User: My starting design is an 81-residue minibinder: SEKIKKQNKKLWEFLRPKFKAFAKKKGGEDEELFDKLDAKIDFDDPKQHEKFKKVIKLLAIGVLNPDKFKELLKEAIKILD

Its target is a 4-vinyl reductase 4VR domain-containing protein from Thermofilaceae: MVDLLKDKVAEALKMYREISSKALSGEIEPNPPQNDYSILDLLASERPTFQLVNPEDPVYVSSFRLLRWSEPVDLGQKTFNIVLFTAGRVLGENAVEHGLIKNLDDLVEFALNQRLGIYDIVSADDSSVVINVYESISSSGIPNIGRTVCHFERGFLTAVFSKLYKRRVTVEETHCWGTGYSFDRFEIKISDVSV

Co-folded model of the target and the binder:
Amino acid sequence: MVDLLKDKVAEALKMYREISSKALSGEIEPNPPQNDYSILDLLASERPTFQLVNPEDPVYVSSFRLLRWSEPVDLGQKTFNIVLFTAGRVLGENAVEHGLIKNLDDLVEFALNQRLGIYDIVSADDSSVVINVYESISSSGIPNIGRTVCHFERGFLTAVFSKLYKRRVTVEETHCWGTGYSFDRFEIKISDVSV
Amino acid sequence: SEKIKKQNKKLWEFLRPKFKAFAKKKGGEDEELFDKLDAKIDFDDPKQHEKFKKVIKLLAIGVLNPDKFKELLKEAIKILD
């Protein structure tokens, strides 16, 4: 079962790397904004690799998103983004502290095992890491709503990289399903400031 | 109100088949309890309009924590009593 998921991920990565490369070069245009979306549009997912291995993956994703999207009305969008970011940071801190993520290979495997998405490390050096995420639990399948939505992942990555590098880290989501792409992309800046 | 009823109906239309398939895969008492919950949901009952969000959250938590699915189904049924 785990070997089947890894084999299907290897196949999917070839396709996703081609798609993301074409989008980044401008060969594929982002989808235009959809102004009349509803909660139902946010609950739908496009996770063919996870679904091949776990046919119930869509209910898992919808359940995750129900818990993430059900509270924004009373808090306002900016406050809710902070709540998501904080939740992601707690997961990332715990994963590193408990030895579940010791390096970048562990990060990729952890994301698969927790069904967060297919994490693809595009580049990494001492000051900068770029990660594409395919089949994201937070965003895959949603329309272009005019903004990025992966604040949980921003928090998760902030915590993981800050803990692994012992430095202050900032994470920006530069591409998202919520801004019309079929993948998510994070740029991680690792500062000289020790933490 | 009529707006809340409409929203709850459309949401259940989307979610019900997914939760049903999950409950069916679990089988046994889990499936029976889901069917009981499904039968108790009444979009015309104003007392249920605000309770529906709680029911949906309990189901979602149960999907994410399958070992607790039966317990959460029982709690959801109790909320609608």
């Amino acid at each position: 079962m785990v070997d089947l998921l890894k084999d299907k991920v290897a196949e999917a990565l070839k396709m996703y790397r081609e798609i993301s490369s074409k989008a980044l070069s401008g060969e594929i245009e982002p989808n235009p904004p959809q102004n009349d979306y509803s909660i139902l549009d946010l609950l739908a997912s496009e996770r063919p690799t996870f679904q091949l291995v776990n046919p119930e993956d869509p209910v898992y994703v919808s359940s995750f998103r129900l818990l993430r999207w059900s509270e924004p009305v009373d808090l306002g969008q900016k406050t809710f983004n902070i709540v998501l970011f904080t939740a992601g940071r707690v997961l990332g801190e715990n994963a590193v502290e408990h030895g579940l993520i010791k390096n970048l290979d562990d990060l990729v495997e952890f994301a698969l095992n927790q069904r967060l998405g297919i994490y693809d490390i595009v580049s990494a050096d001492d000051s900068s890491v770029v990660i594409n995420v395919y089949e994201s639990i937070s965003s895959s399948g949603i329309p272009n709503i005019g903004r990025t939505v992966c604040h949980f992942e921003r928090g998760f990555l902030t915590a993981v990289f800050s803990k692994l590098y012992k430095r202050r880290v900032t994470v920006e989501e530069t591409h998202c399903w919520g801004t019309g792409y079929s993948f998510d992309r994070f740029e991680i800046k690792i500062s000289d400031v020790s933490v | 109100s009529e707006k809340i009823k409409k929203q709850n109906k459309k949401l259940w239309e989307f979610l019900r088949p997914k939760f049903k398939a999950f409950a069916k895969k679990k089988g046994g008492e889990d499936e029976e309890l889901f069917d009981k919950l499904d039968a108790k949901i009444d979009f015309d009952d104003p007392k249920q309009h605000e309770k529906f969000k709680k029911v949906i959250k309990l189901l979602a938590i149960g999907v994410l924590n399958p070992d607790k699915f039966k317990e959460l189904l029982k709690e959801a049924i109790k909320i609608l009593d």

How does the design sit?

Advisor: Binder helix 1 lies against target Leu40, Leu43, Ala44, Glu56, Val59 and Leu66, while helix 3 follows a largely hydrophobic stretch from target Val59 to Glu71. Every structure and shift in binding here is computed, not measured.

User: Binder Lys18 rests on target Val59. Is it correct that changing lysine 18 to threonine improves binding?

Advisor: No, it is predicted to underperform badly, with no reliable placement on the target. Short, branched threonine probably cannot match lysine's reach.

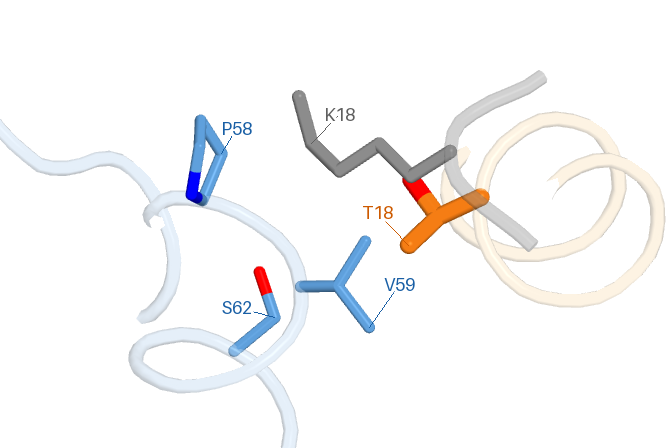
Lysine 18 (gray) to threonine (orange), with target Pro58, Val59 and Ser62 (blue). Each close-up shows one of several predicted models, with close polar atoms joined by dashes; the discussion ignores those that don't recur across predictions.

User: Would you expect lysine 18 to phenylalanine to help at that same contact?

Advisor: No, it should hinder engagement severely. No convincing complex forms. Since a small side chain and a bulky ring both fail, lysine's flexibility or charge may matter.

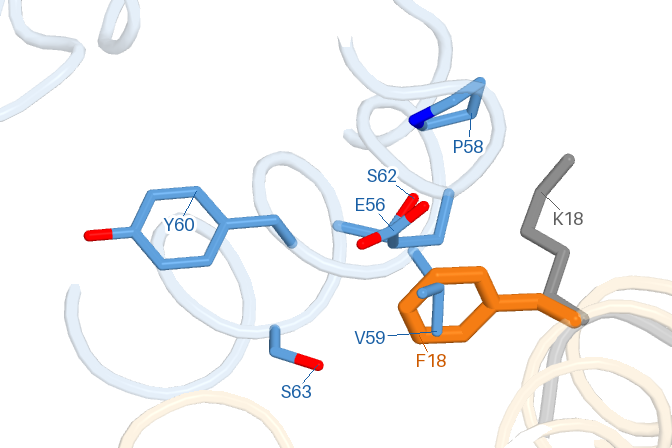
Lysine 18 to phenylalanine, overlaid on the earlier pose near target Pro58, Val59 and Ser62.

User: Binder Phe14 covers target Leu40, Leu43 and Ala44, and binder Val63 meets target Val59 and Ser63. Does phenylalanine 14 to lysine, with valine 63 to glutamine, help or hurt?

Advisor: It hurts greatly in the prediction, leaving the binding position uncertain. Both changes put polar groups against hydrophobic surface, so either could be responsible.

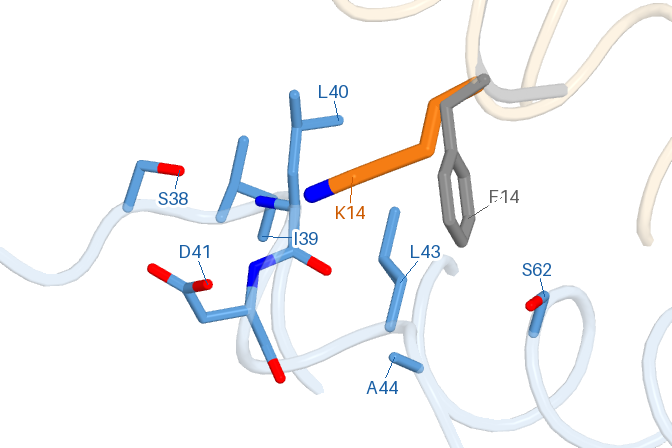
Phenylalanine 14 to lysine, overlaid on the earlier pose near target Leu40, Leu43 and Ala44.

User: Binder Ala60 nestles among target Ser63, Leu66 and Leu67. Rate alanine 60 to glutamine as positive, negative or null for affinity.

Advisor: Strongly negative, as modelled. The design finds no dependable fit, probably because glutamine is too large for this space.

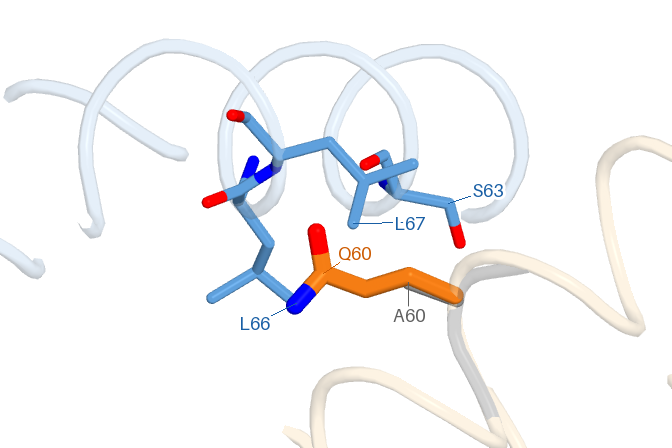
Alanine 60 to glutamine, overlaid on the earlier pose near target Ser63, Leu66 and Leu67.

User: Take phenylalanine 14 to alanine, at the target's Leu40 patch, with isoleucine 61 to leucine, against target Leu67. Does this outperform the start?

Advisor: No, predicted performance is on par. Binder Ala14 only grazes target Leu40, while binder Leu61 keeps the Leu67 contact. A new hydrogen bond from binder Lys18 to target Ser62 may offset the missing ring. The start remains the parent sequence, which only an improvement replaces.

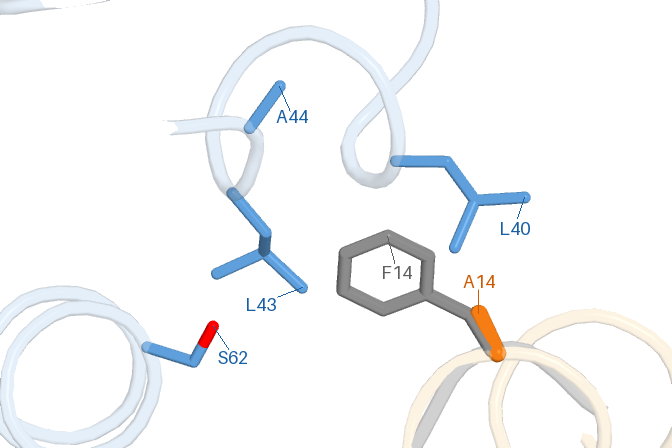
Phenylalanine 14 to alanine, with target Leu40, Leu43, Ala44 and Ser62.

User: Binder Lys25 forms a salt bridge with target Glu56. Would you expect lysine 25 to arginine to help?

Advisor: Yes, it is predicted to help, and it enters the parent sequence. The arginine lies against target Glu56, plausibly offering a broader surface while keeping the positive charge.

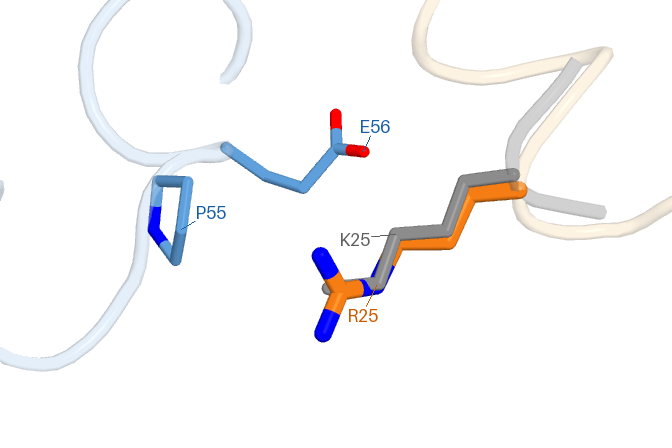
Lysine 25 to arginine, with target Pro55 and Glu56.

User: Does glutamine 7 to glutamate, with lysine 26 to arginine, help or hurt? Neither helix 1 position has a lasting target contact.

Advisor: It helps predicted binding, and both changes carry forward. Neither new residue engages the target, but binder Lys18 now also reaches target Pro58. A subtle repositioning of the helix is possible, though neither change can be credited alone.

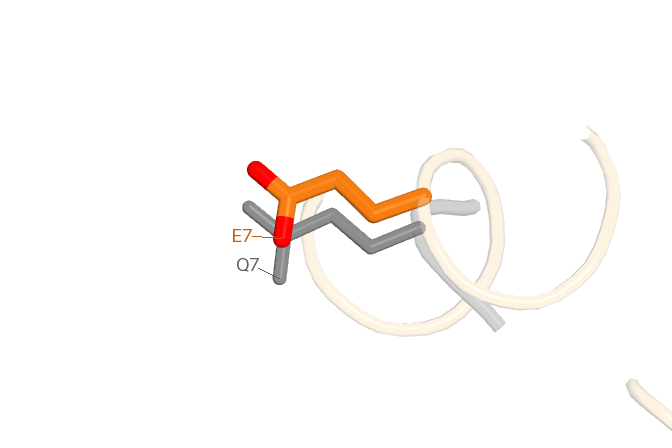
Glutamine 7 to glutamate, with no target residue nearby.

User: Binder Lys57 leans on target Leu67 and forms a salt bridge with target Glu71. Rate lysine 57 to alanine together with isoleucine 79 to leucine, off the interface in helix 4.

Advisor: Negative for predicted affinity, so both are dropped. Binder Ala57 only brushes target Leu67, and the salt bridge is gone. Those losses probably outweigh a regained contact between binder Leu15 and target Leu66, although the helix 4 change may contribute.

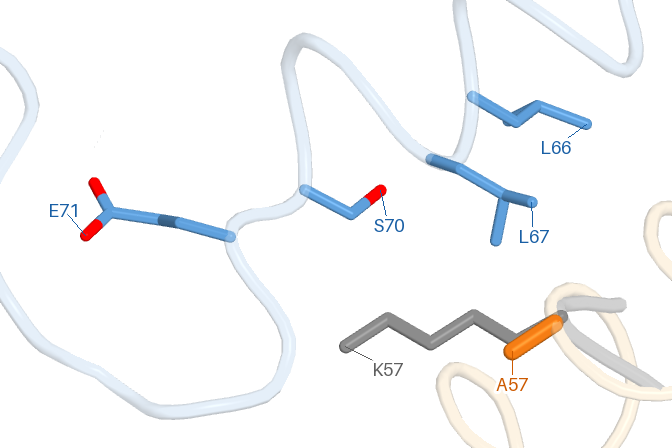
Lysine 57 to alanine, with target Leu66, Leu67, Ser70 and Glu71.

User: Consider arginine 16 to tyrosine in helix 1, with valine 55 to alanine and leucine 59 to isoleucine in helix 3. None consistently touches the target. Is it correct that this outperforms the parent sequence?

Advisor: Yes, it is predicted to, and it becomes the parent sequence. The new residues also stay off the target, so contacts do not explain the gain.

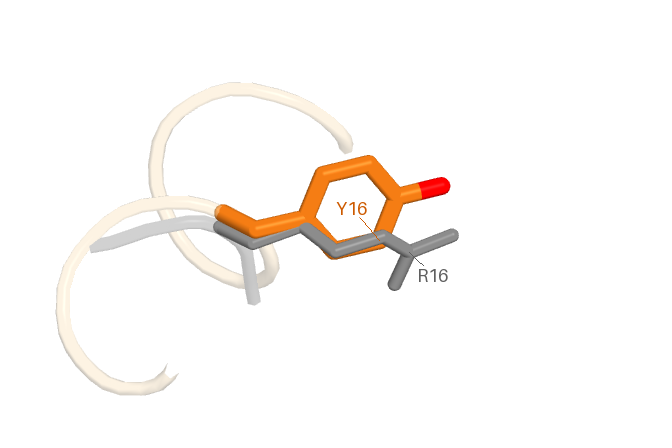
Arginine 16 to tyrosine, with no target residue in range.

User: Would you expect help from glutamate 13 to alanine, histidine 49 to tyrosine and glutamate 50 to leucine, all noncontacting positions in helices 1 and 3?

Advisor: No, modelled engagement seems unaffected. The added hydrophobic groups find no partner on the target and are not kept.

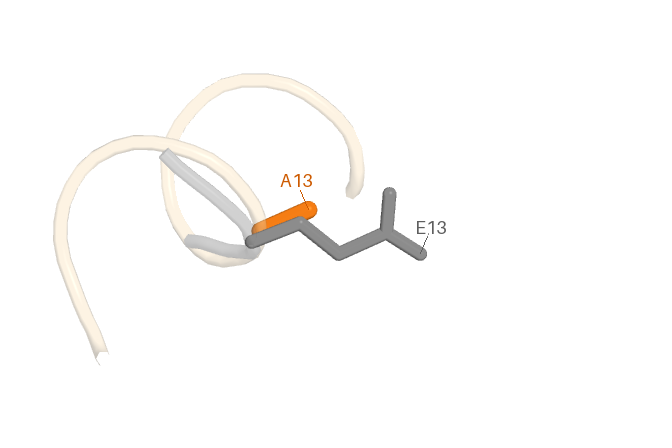
Glutamate 13 to alanine, with no target residue nearby.

User: Binder Lys10 skims target Leu40, while binder Asp30 and Lys53 stay clear. Do lysine 10 to glutamate, aspartate 30 to glutamate and lysine 53 to arginine help or hurt?

Advisor: Neither, by prediction, so the parent sequence stands. Binder Glu10 makes the same glancing contact, perhaps too slight for charge to matter, and the other changes are conservative.

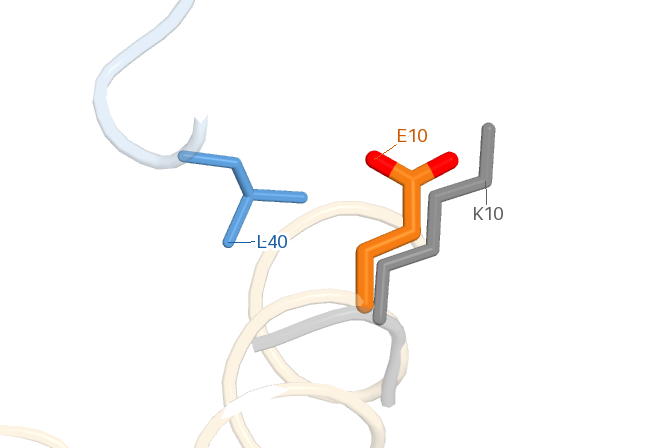
Lysine 10 to glutamate, with target Leu40.

User: Rate tyrosine 16 to arginine, histidine 49 to tyrosine and the binder's own glutamate 71 to aspartate, all outside the interface.

Advisor: Most likely null for predicted affinity, and none is kept. They remain outside, though binder Lys57 recovers its salt bridge to target Glu71, which the parent sequence lacks. Reverting position 16 without evident cost suggests the tyrosine is not essential.

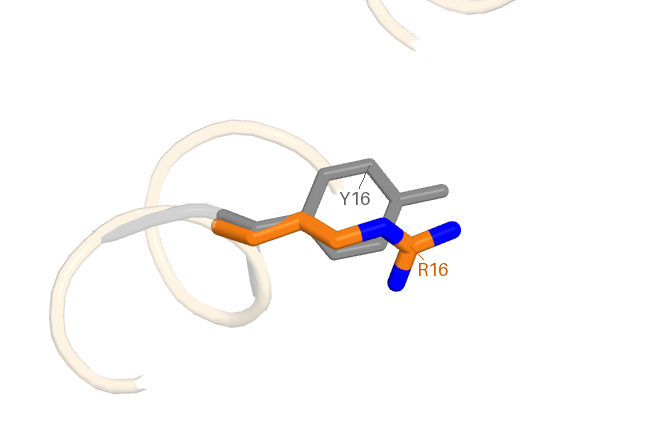
Tyrosine 16 to arginine, with no target residue in range.

User: Binder Lys10 skims target Leu40, Lys18 meets target Pro58 and Val59, and Phe22 covers target Glu56 and Val59. Do lysine 10 to leucine, lysine 18 to asparagine and phenylalanine 22 to arginine together outperform the parent sequence?

Advisor: No, the design is predicted to underperform by far. Binder Leu10 still skims target Leu40, Asn18 keeps only target Val59, and Arg22 forms a salt bridge with target Glu56. Meanwhile binder Phe19 loses target Val59, and binder Leu64 loses target Phe64. The new charge pair apparently cannot repay the lost hydrophobic packing.

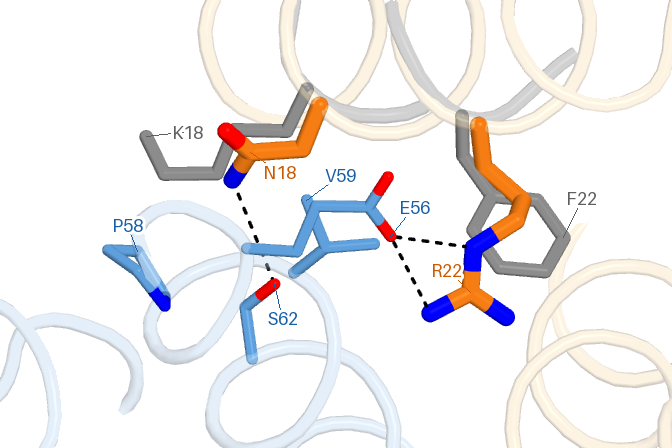
Lysine 18 to asparagine and phenylalanine 22 to arginine, with target Glu56, Pro58 and Val59.

User: Binder Lys57 now lies along target Leu67 and Ser70, hydrogen bonding to the serine's backbone. Binder Ile61 meets target Leu67, and Val63 meets target Val59 and Ser63. Would you expect lysine 57 to isoleucine, isoleucine 61 to valine and valine 63 to methionine to help?

Advisor: No, they are expected to hinder engagement greatly, and no trustworthy arrangement emerges. Isoleucine's side chain cannot hydrogen bond, valine offers less surface, and methionine may crowd the target. Any of these could contribute.

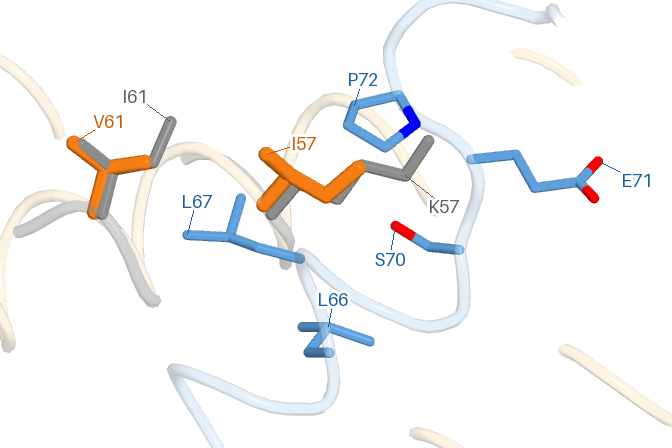
Lysine 57 to isoleucine and isoleucine 61 to valine, with target Leu67, Ser70 and Glu71.

User: Does lysine 78 to glutamate, away from the target in helix 4, help or hurt?

Advisor: Neither, as computed, and it is not kept. The reversed charge is probably too distant to matter.

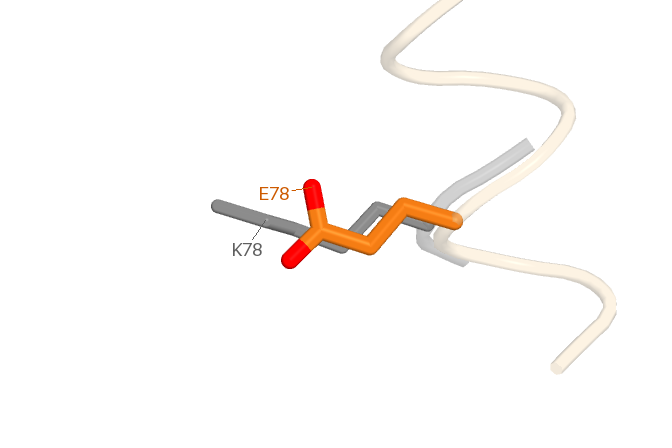
Lysine 78 to glutamate, with no target residue nearby.

User: Binder Leu11 touches target Leu40, Phe22 covers target Glu56 and Val59, and Leu64 meets target Tyr60, Ser63 and Phe64. Rate leucine 11 to isoleucine, phenylalanine 22 to asparagine and leucine 64 to isoleucine.

Advisor: Null in the prediction, so the parent sequence stays. Binder Ile11 shifts to target Ile39, Asn22 retains target Val59, and binder Ile64 keeps leucine's partners. The isoleucines probably preserve enough hydrophobic surface, and the ring at position 22 seems dispensable here.

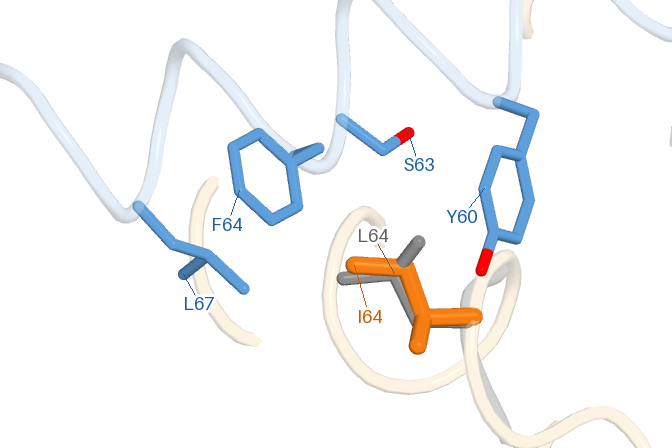
Leucine 64 to isoleucine, with target Tyr60, Ser63, Phe64 and Leu67.

User: Pair leucine 11 to isoleucine, at target Leu40, with alanine 60 to leucine, against target Ser63 and Leu67. Does that outperform the parent sequence?

Advisor: No, predicted binding falls far short, with no settled placement. The position 11 change is tolerated in the previous design, making binder Leu60 the likelier cause. Glutamine fails there too, which points to size more than polarity.

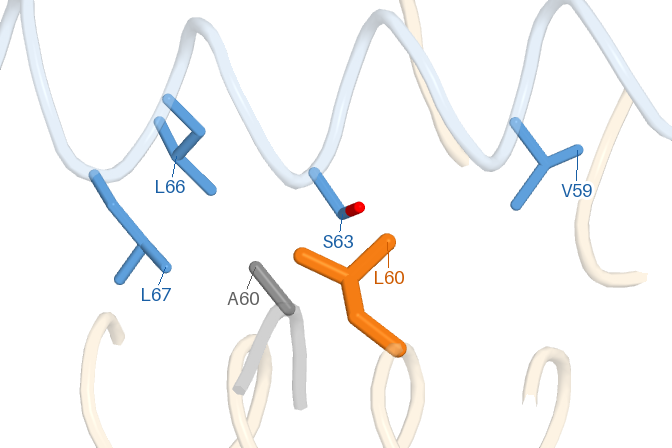
Alanine 60 to leucine, with target Val59, Ser63, Leu66 and Leu67.

User: Binder Phe14 covers the target's Leu40 patch, while binder Phe19 and Phe22 share target Val59. Would you expect phenylalanine 14 to tyrosine, phenylalanine 19 to alanine and phenylalanine 22 to arginine to help?

Advisor: No, they should hinder engagement severely, and the modelled complex is unreliable. Removing two rings around target Val59 is a plausible cause, though the added hydroxyl or charge may also matter.

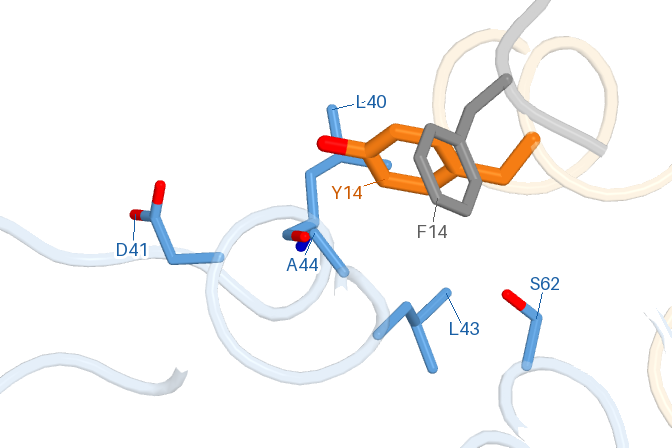
Phenylalanine 14 to tyrosine, overlaid on the earlier pose near target Leu40, Leu43 and Ala44.

User: Which design is best overall?

Advisor: The predictions favor this one: SEKIKKENKKLWEFLYPKFKAFAKRRGGEDEELFDKLDAKIDFDDPKQHEKFKKAIKLIAIGVLNPDKFKELLKEAIKILD

It carries Glu7, Tyr16, Arg25, Arg26, Ala55 and Ile59, and is predicted to bind far better than the start, with a confidently modelled interface. Of these residues, only Arg25 steadily contacts the target, through packing and a salt bridge with Glu56.

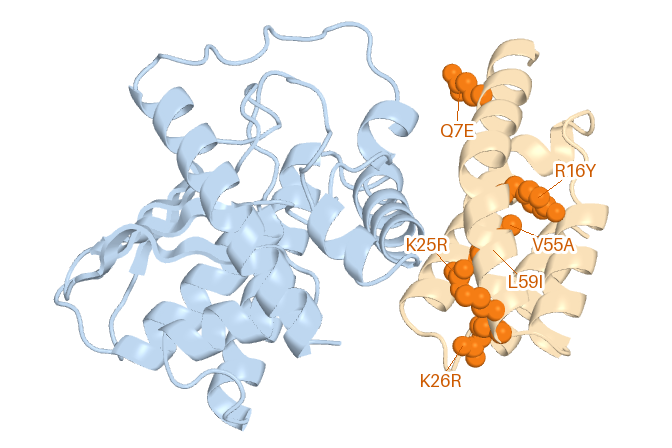
The final complex, with the target pale blue, the binder pale orange and changed side chains as orange spheres.

User: What does this target want from a binder?

Advisor: The predictions favor two helices with a close-fitting hydrophobic face. Binder Phe19, Phe22 and Val63 surround target Val59, tiny Ala60 fits against target Ser63 and Leu67, and Leu11 and Phe14 cover target Leu40. Binder Ile56, Ile61 and Leu64 meet target Leu66, Leu67 and Phe64 respectively, with leucine or isoleucine apparently acceptable at binder positions 61 and 64.

Around that face they favor long, positive side chains: Lys18 over target Pro58 and Val59, Arg25 at target Glu56, and Lys57 near target Ser70 and Glu71.

They argue most clearly against enlarging binder Ala60 or replacing Lys18. Combined changes also caution against disturbing binder Phe19, Lys57 or Val63, or placing arginine at position 22, whereas the rings of Phe14 and Phe22 can each be lost in some designs without a predicted cost.